Designing an antibody Fv against a LysR-family helix-turn-helix protein

The target is a regulatory helix-turn-helix protein of the LysR family from Acinetobacter bohemicus, and the sequence used here may be just one domain of it. The site combines a helical surface with neighbouring loops. The binder is an antibody Fv, numbered sequentially along each chain rather than by an antibody convention.

Target sequence: MQLNALRYFVMVATTGSFAATAKHFQVPPSSVSRFISGLEQEIGQQLFYRNTRSVRLTEIGENTMSKLGMYLILLISLTSRLQVRVLV

Starting Fv: VH: EVQLQQSGAELVRPGALVKLSCKASGFTSKTDQIHWVKQRPEQGLEWIGRIALRVDFAIYDPKFQGKASITADTSSNTAYLQLSSLTSEDTAVYYCARLFVSGPSAAMGYWGQGTSVTVSS VL: DIQMTQSPASLSVSVGETVTITCRASENINNLLAWYQQKQGKSPQLLVYAASSLFDGVPSRFSGSGSGTQYSLKINSLQSEDFGNYYCQHSDSDGPWTFGGGTKLEIK

All structures and binding effects here are computed predictions, and experiments might show something different.

At the start, heavy-chain CDR-H2 lies against target Met11, Thr14, Thr15, Ala20 and His24, while CDR-H3 reaches target Tyr49, Ser54 and Arg56. The light chain gathers around target Arg53 and also meets target Ser17. Each step edits the best design so far, called the template, and is compared with it.

We begin with heavy-chain Gly103 to Ile and light-chain Leu32 to Ala. With these edits in place, the binder is predicted to underperform the template by a wide margin. Gly103 only grazes target Tyr49, Arg56 and Leu57, while Leu32 rests against target Arg53 and Ser54. The variant cannot be placed reliably on the target. Isoleucine may restrict a loop that needs glycine's flexibility, or alanine may give too little surface. The template stays.

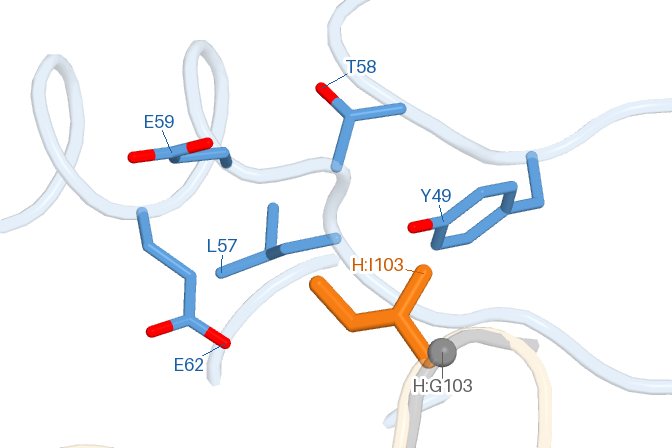
Heavy-chain Gly103 to Ile is overlaid on the template's pose near target Tyr49, Leu57 and Thr58, with the old residue gray, the new one orange and the target blue. Here and below, any dashes link polar atoms that lie close in one sampled model; the text counts only contacts that most of the models share.

The next step is heavy-chain Arg54 to Leu with light-chain Leu32 to Val. The predicted verdict on binding is an improvement. Arg54 merely brushes target Leu72, whereas Leu54 settles against target Thr14, plausibly because a nonpolar side chain suits threonine's methyl group. Light-chain position 32 moves from target Arg53 and Ser54 to Thr52, and light-chain Asp92 gains hydrogen bonding with target Arg53. Either edit could be responsible, and both enter the template.

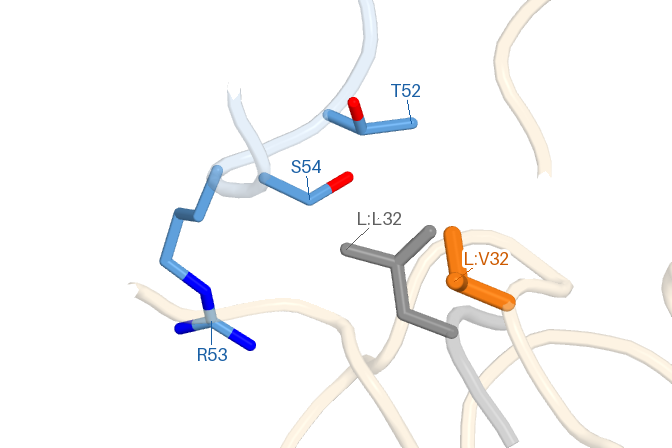
Light-chain Leu32 to Val is shown with target Thr52, Arg53 and Ser54.

Now take heavy-chain Arg50 to Gln and Leu54 to Ser. Once these are made, binding is expected to decrease relative to the template. Arg50 hydrogen-bonds to the backbone of target Thr15 and Gly16, but the shorter glutamine reaches only Thr15. Ser54 largely gives up leucine's packing against target Thr14. Both losses may matter, and neither edit is kept.

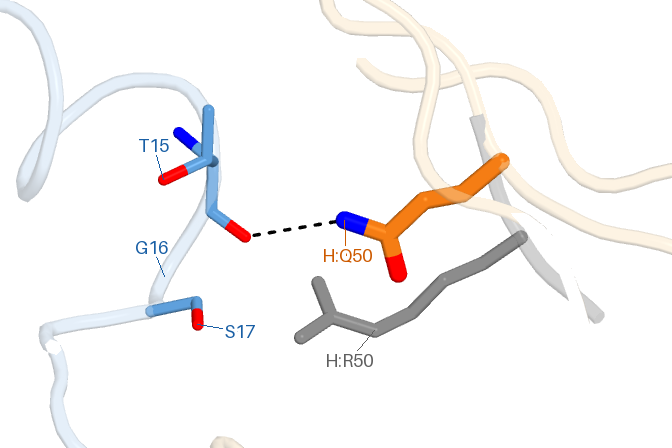
Heavy-chain Arg50 to Gln is shown with target Thr15, Gly16 and Ser17.

Heavy-chain Ser105 to Arg comes with light-chain Asn28 to Asp and Ser91 to Asp. Following these edits, modelled affinity is roughly maintained. Asp91 forms a salt bridge with target Arg56, where serine only skims target Ser54. Arg105 stays marginal, and Asp28 keeps the bond to target Arg53, which uses the binder's backbone. Light-chain packing on target Thr52 is lost, perhaps offsetting the new bridge. The template is unchanged.

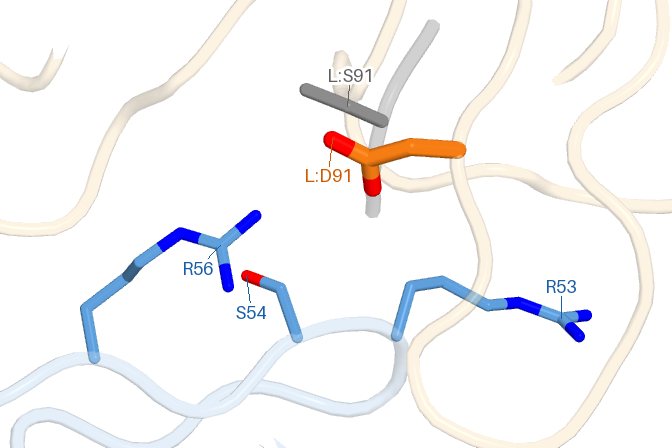
Light-chain Ser91 to Asp is shown with target Arg53, Ser54 and Arg56.

Consider heavy-chain Lys30 to Thr and light-chain Val32 to Leu. With this pair, the binder is predicted to roughly match the template. Neither lysine nor threonine makes much contact here. Leu32 returns from target Thr52 to Arg53 and Ser54, while light-chain Asp92 gains a salt bridge with target Arg56 and loses hydrogen bonding to Arg53. These exchanges seem to balance, and the edits are set aside.

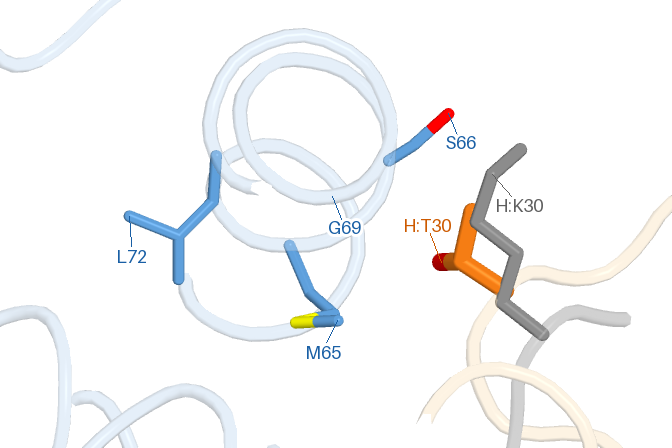
Heavy-chain Lys30 to Thr is shown with target Met65, Ser66, Gly69 and Leu72.

The following step changes light-chain Asp92 to Tyr and Asp94 to Asn. The computed verdict is much worse binding. In the template, Asp92 makes a salt bridge with target Arg53 and hydrogen-bonds to that loop's backbone, while Asp94 bonds to target Ser17. No dependable complex emerges for the variant. Removing negative charge beside an arginine is a likely cause, though the edits are not separated. Both aspartates stay.

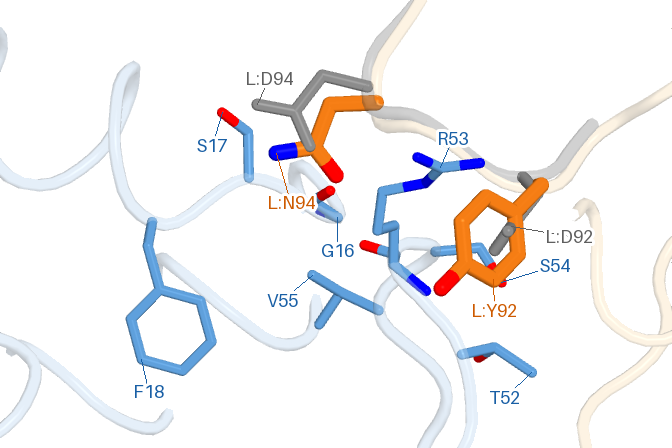
Light-chain Asp92 to Tyr and Asp94 to Asn are overlaid on the template's pose near target Ser17, Arg53 and Ser54.

Next come heavy-chain Phe57 to Tyr and Pro104 to Tyr. For this variant, binding is expected to increase over the template. Tyr57 retains the ring's contacts with target Met11, Thr15 and Ala20 and adds His24. Tyr104 extends from target Tyr49 to Asn51 and Thr52, and heavy-chain Leu54 now reaches target Ile76. Broader packing may explain the gain, and both edits are carried forward.

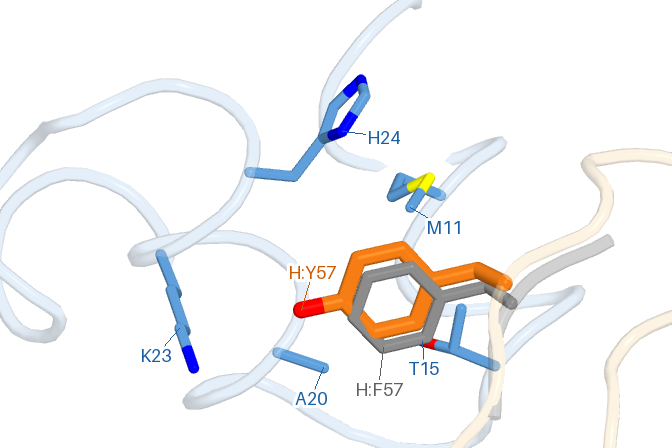
Heavy-chain Phe57 to Tyr is shown with target Met11, Thr15, Ala20 and His24.

Heavy-chain Lys30 to Arg and Val101 to Gly are then combined with light-chain Asp92 to Tyr. Predicted affinity, with the template as reference, falls sharply. Beforehand, Lys30 lies against target Leu72, Val101 grazes target Arg56, and Asp92 holds target Arg53 and Ser54. Afterwards, the binder's placement is too uncertain to read. Both variants carrying Tyr92 fare this way, which casts suspicion on it without isolating it. Nothing is kept.

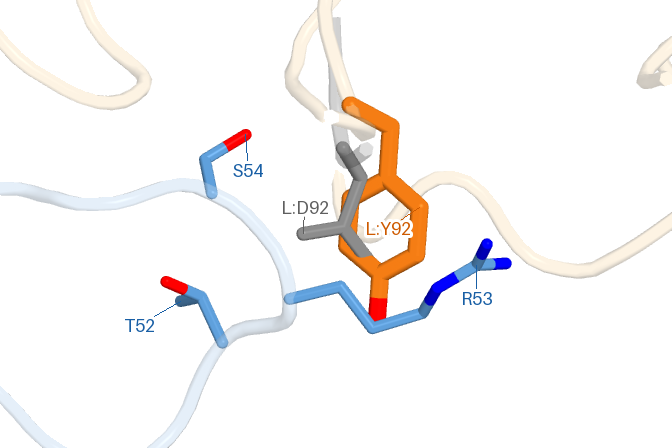
Light-chain Asp92 to Tyr is shown with target Thr52, Arg53 and Ser54.

Now take heavy-chain Ser102 to Lys and Tyr104 to Pro, with light-chain Gly95 to Ser. With these in place, the binder is predicted to outperform the template. Pro104 gives up target Asn51 and Thr52, keeps Tyr49, and bonds through its backbone to target Ser54. Light-chain Ser93 gains a backbone-to-backbone hydrogen bond with target Arg53 and packing against Val55. Binder positions 102 and 95 have no lasting target contact before or after, so any contribution is presumably indirect. All three edits join the template.

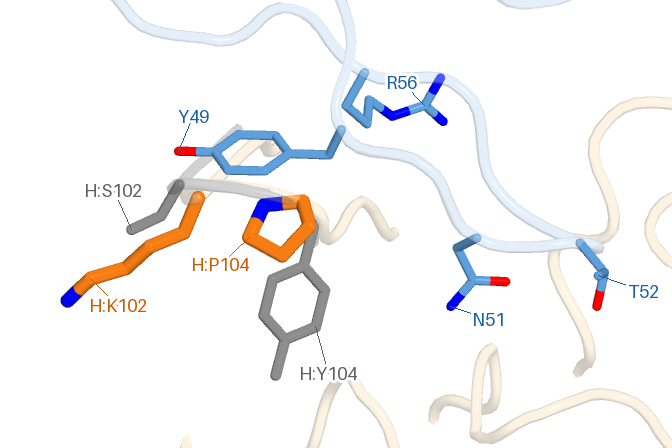
Heavy-chain Tyr104 to Pro and Ser102 to Lys are shown with target Tyr49, Asn51, Thr52 and Arg56.

Another step pairs heavy-chain Arg50 to Ala with light-chain Ser93 to Asn. The modelled verdict is a large loss of binding. Alanine cannot replace arginine's hydrogen bond to the backbone of target Thr15, and heavy-chain Tyr57 also loses touch with that residue. Asn93 keeps the backbone bond to target Arg53 and adds one to Ser17, but leaves Val55. A looser hold around target Thr15 may outweigh the additions. The template stands.

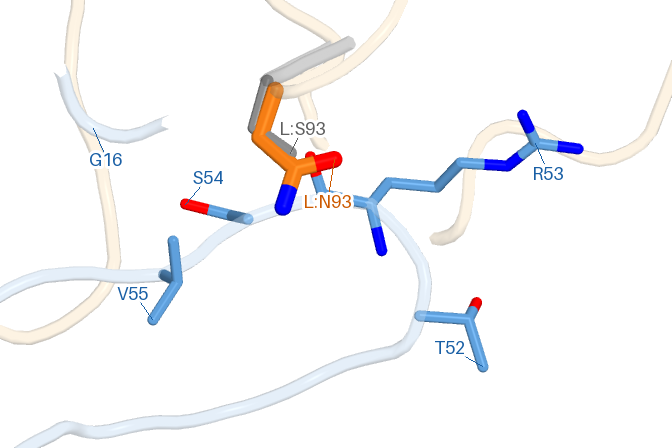
Light-chain Ser93 to Asn is shown with target Gly16, Arg53, Ser54 and Val55.

Consider light-chain Val32 to Gly and Ser93 to Leu. Once both are made, binding is expected to drop far below the template's. Glycine has no side chain to replace valine against target Arg53. Leu93 lies against target Gly16 and Arg56 instead of Ser54 and Val55, and its backbone bond to Arg53 is gone. Leucine may be too bulky to let the backbones pair. Both edits are discarded.

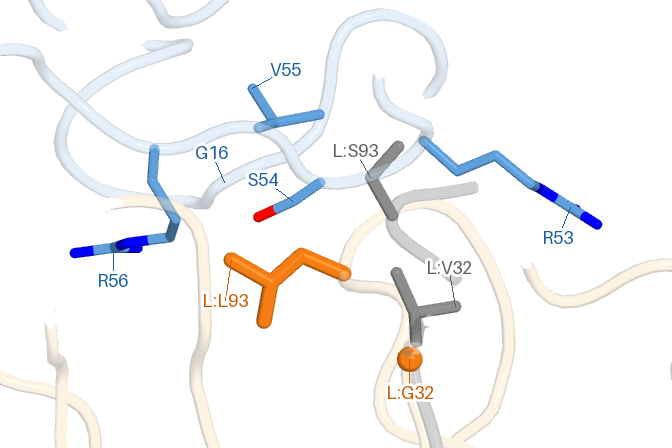
Light-chain Ser93 to Leu and Val32 to Gly are shown with target Gly16, Arg53, Ser54, Val55 and Arg56.

Next are heavy-chain Tyr57 to Ile and light-chain Asn30 to Glu. Following these edits, computed affinity decreases. Ile57 still meets target Met11, Thr15 and His24, though perhaps less snugly than a broad ring. Glu30 stays against target Arg53 but lacks asparagine's hydrogen bond to target Asn51, and heavy-chain Lys30 leaves target Met65. The template is retained.

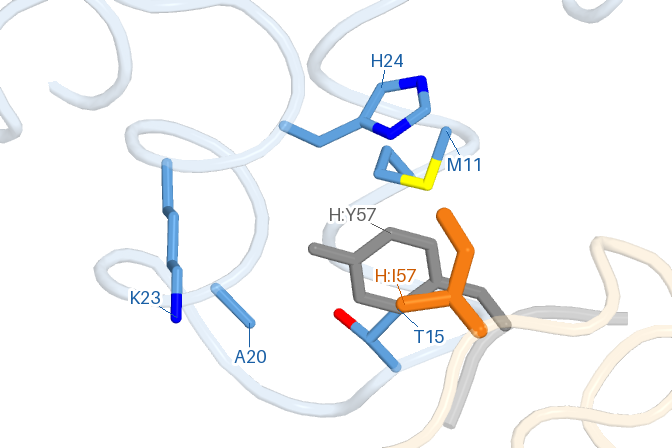
Heavy-chain Tyr57 to Ile is shown with target Met11, Thr15 and His24.

Heavy-chain Pro104 to Lys is tried with light-chain Ser93 to Ile and Asp94 to Gln. So edited, the binder is predicted to fall far short of the template. The original residues all make hydrogen bonds, to target Ser54, Arg53 and Ser17 respectively. The variant has no trustworthy bound arrangement, so new contacts cannot explain the result. Losing proline's rigidity while enlarging the light-chain residues may disturb both loops. None is adopted.

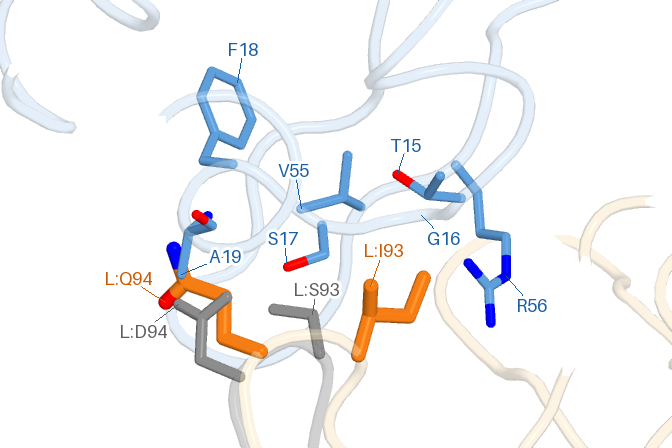
Light-chain Asp94 to Gln and Ser93 to Ile are overlaid on the template's pose near target Gly16, Ser17 and Val55.

Now come heavy-chain Lys30 to Leu and Tyr57 to His, with light-chain Val32 to Leu. The predicted verdict is weaker binding. Leu30 keeps target Met65 but trades Leu72 for Gly69. His57 has the same partners as tyrosine, and Leu32 adds target Ser54. CDR-H2 even gains contacts with target Val84, Arg85 and Val88, so the contacts do not readily explain the decline. The template stays.

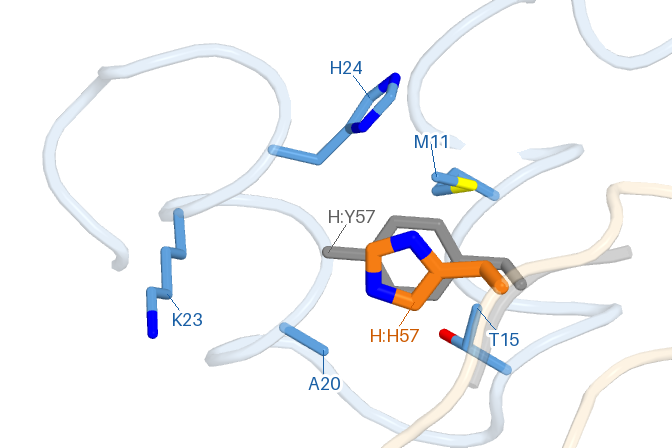
Heavy-chain Tyr57 to His is shown with target Met11, Thr15 and His24.

Take light-chain Asn30 to Asp and Val32 to His. For this variant, binding is expected to decrease relative to the template. Asp30 stays on target Arg53 but loses the hydrogen bond to Asn51. His32 also stays on target Arg53, takes up a bond to Asn51 and adds Ser54, while heavy-chain Lys30 leaves target Leu72. The relocated bond may be an imperfect substitute, and neither edit is kept.

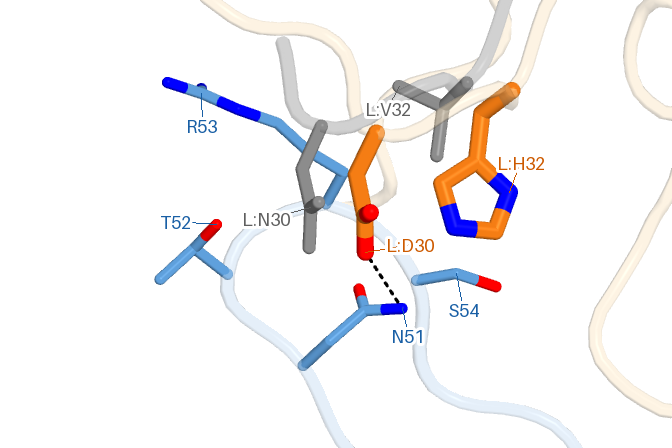
Light-chain Val32 to His and Asn30 to Asp are shown with target Asn51, Thr52, Arg53 and Ser54.

The best design overall carries heavy-chain Arg54 to Leu, Phe57 to Tyr and Ser102 to Lys, with light-chain Leu32 to Val and Gly95 to Ser. It is predicted to bind far better than the start, and its interface is modelled with confidence.

Final Fv: VH: EVQLQQSGAELVRPGALVKLSCKASGFTSKTDQIHWVKQRPEQGLEWIGRIALLVDYAIYDPKFQGKASITADTSSNTAYLQLSSLTSEDTAVYYCARLFVKGPSAAMGYWGQGTSVTVSS VL: DIQMTQSPASLSVSVGETVTITCRASENINNVLAWYQQKQGKSPQLLVYAASSLFDGVPSRFSGSGSGTQYSLKINSLQSEDFGNYYCQHSDSDSPWTFGGGTKLEIK

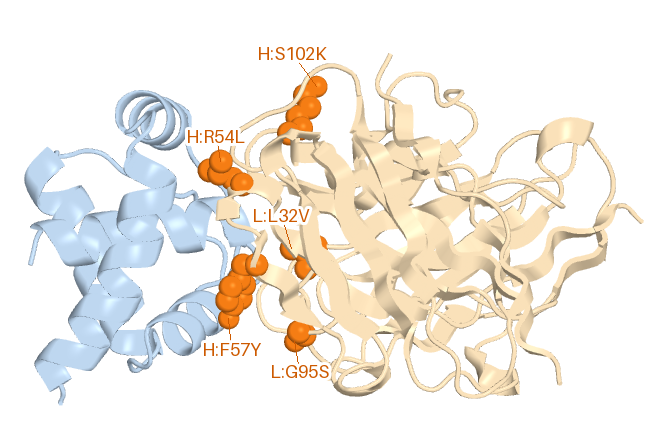
The whole final complex is shown with the target pale blue, the binder pale orange and the side chains that differ from the start as orange spheres.

What does this target want? Since the edits come in groups, the preferences at single positions are inferences. On the helical surface, the predictions favor nonpolar heavy-chain Leu54 against target Thr14 and a large aromatic, heavy-chain Tyr57, across target Met11, Thr15 and His24. They also favor a long hydrogen-bond donor, heavy-chain Arg50, reaching the backbone of target Thr15.

Along the loops, the predictions favor surrounding target Arg53 with the negative charge of light-chain Glu27 and Asp92, a medium-sized aliphatic residue at light-chain position 32, and a small light-chain Ser93 that allows backbone pairing. Light-chain Asn30 and Asp94 supply hydrogen bonds to target Asn51 and Ser17, and heavy-chain Pro104 fits beside target Tyr49.

The predictions argue against shortening heavy-chain Arg50, putting isoleucine or histidine at heavy-chain position 57, or adding bulk at heavy-chain Gly103. In the light chain, they disfavor variants with an acid at position 30, a very small residue at 32, a larger one at 93, or no aspartate at 92 or 94. Extra contacts alone do not ensure better predicted binding, especially when existing hydrogen bonds are lost in exchange.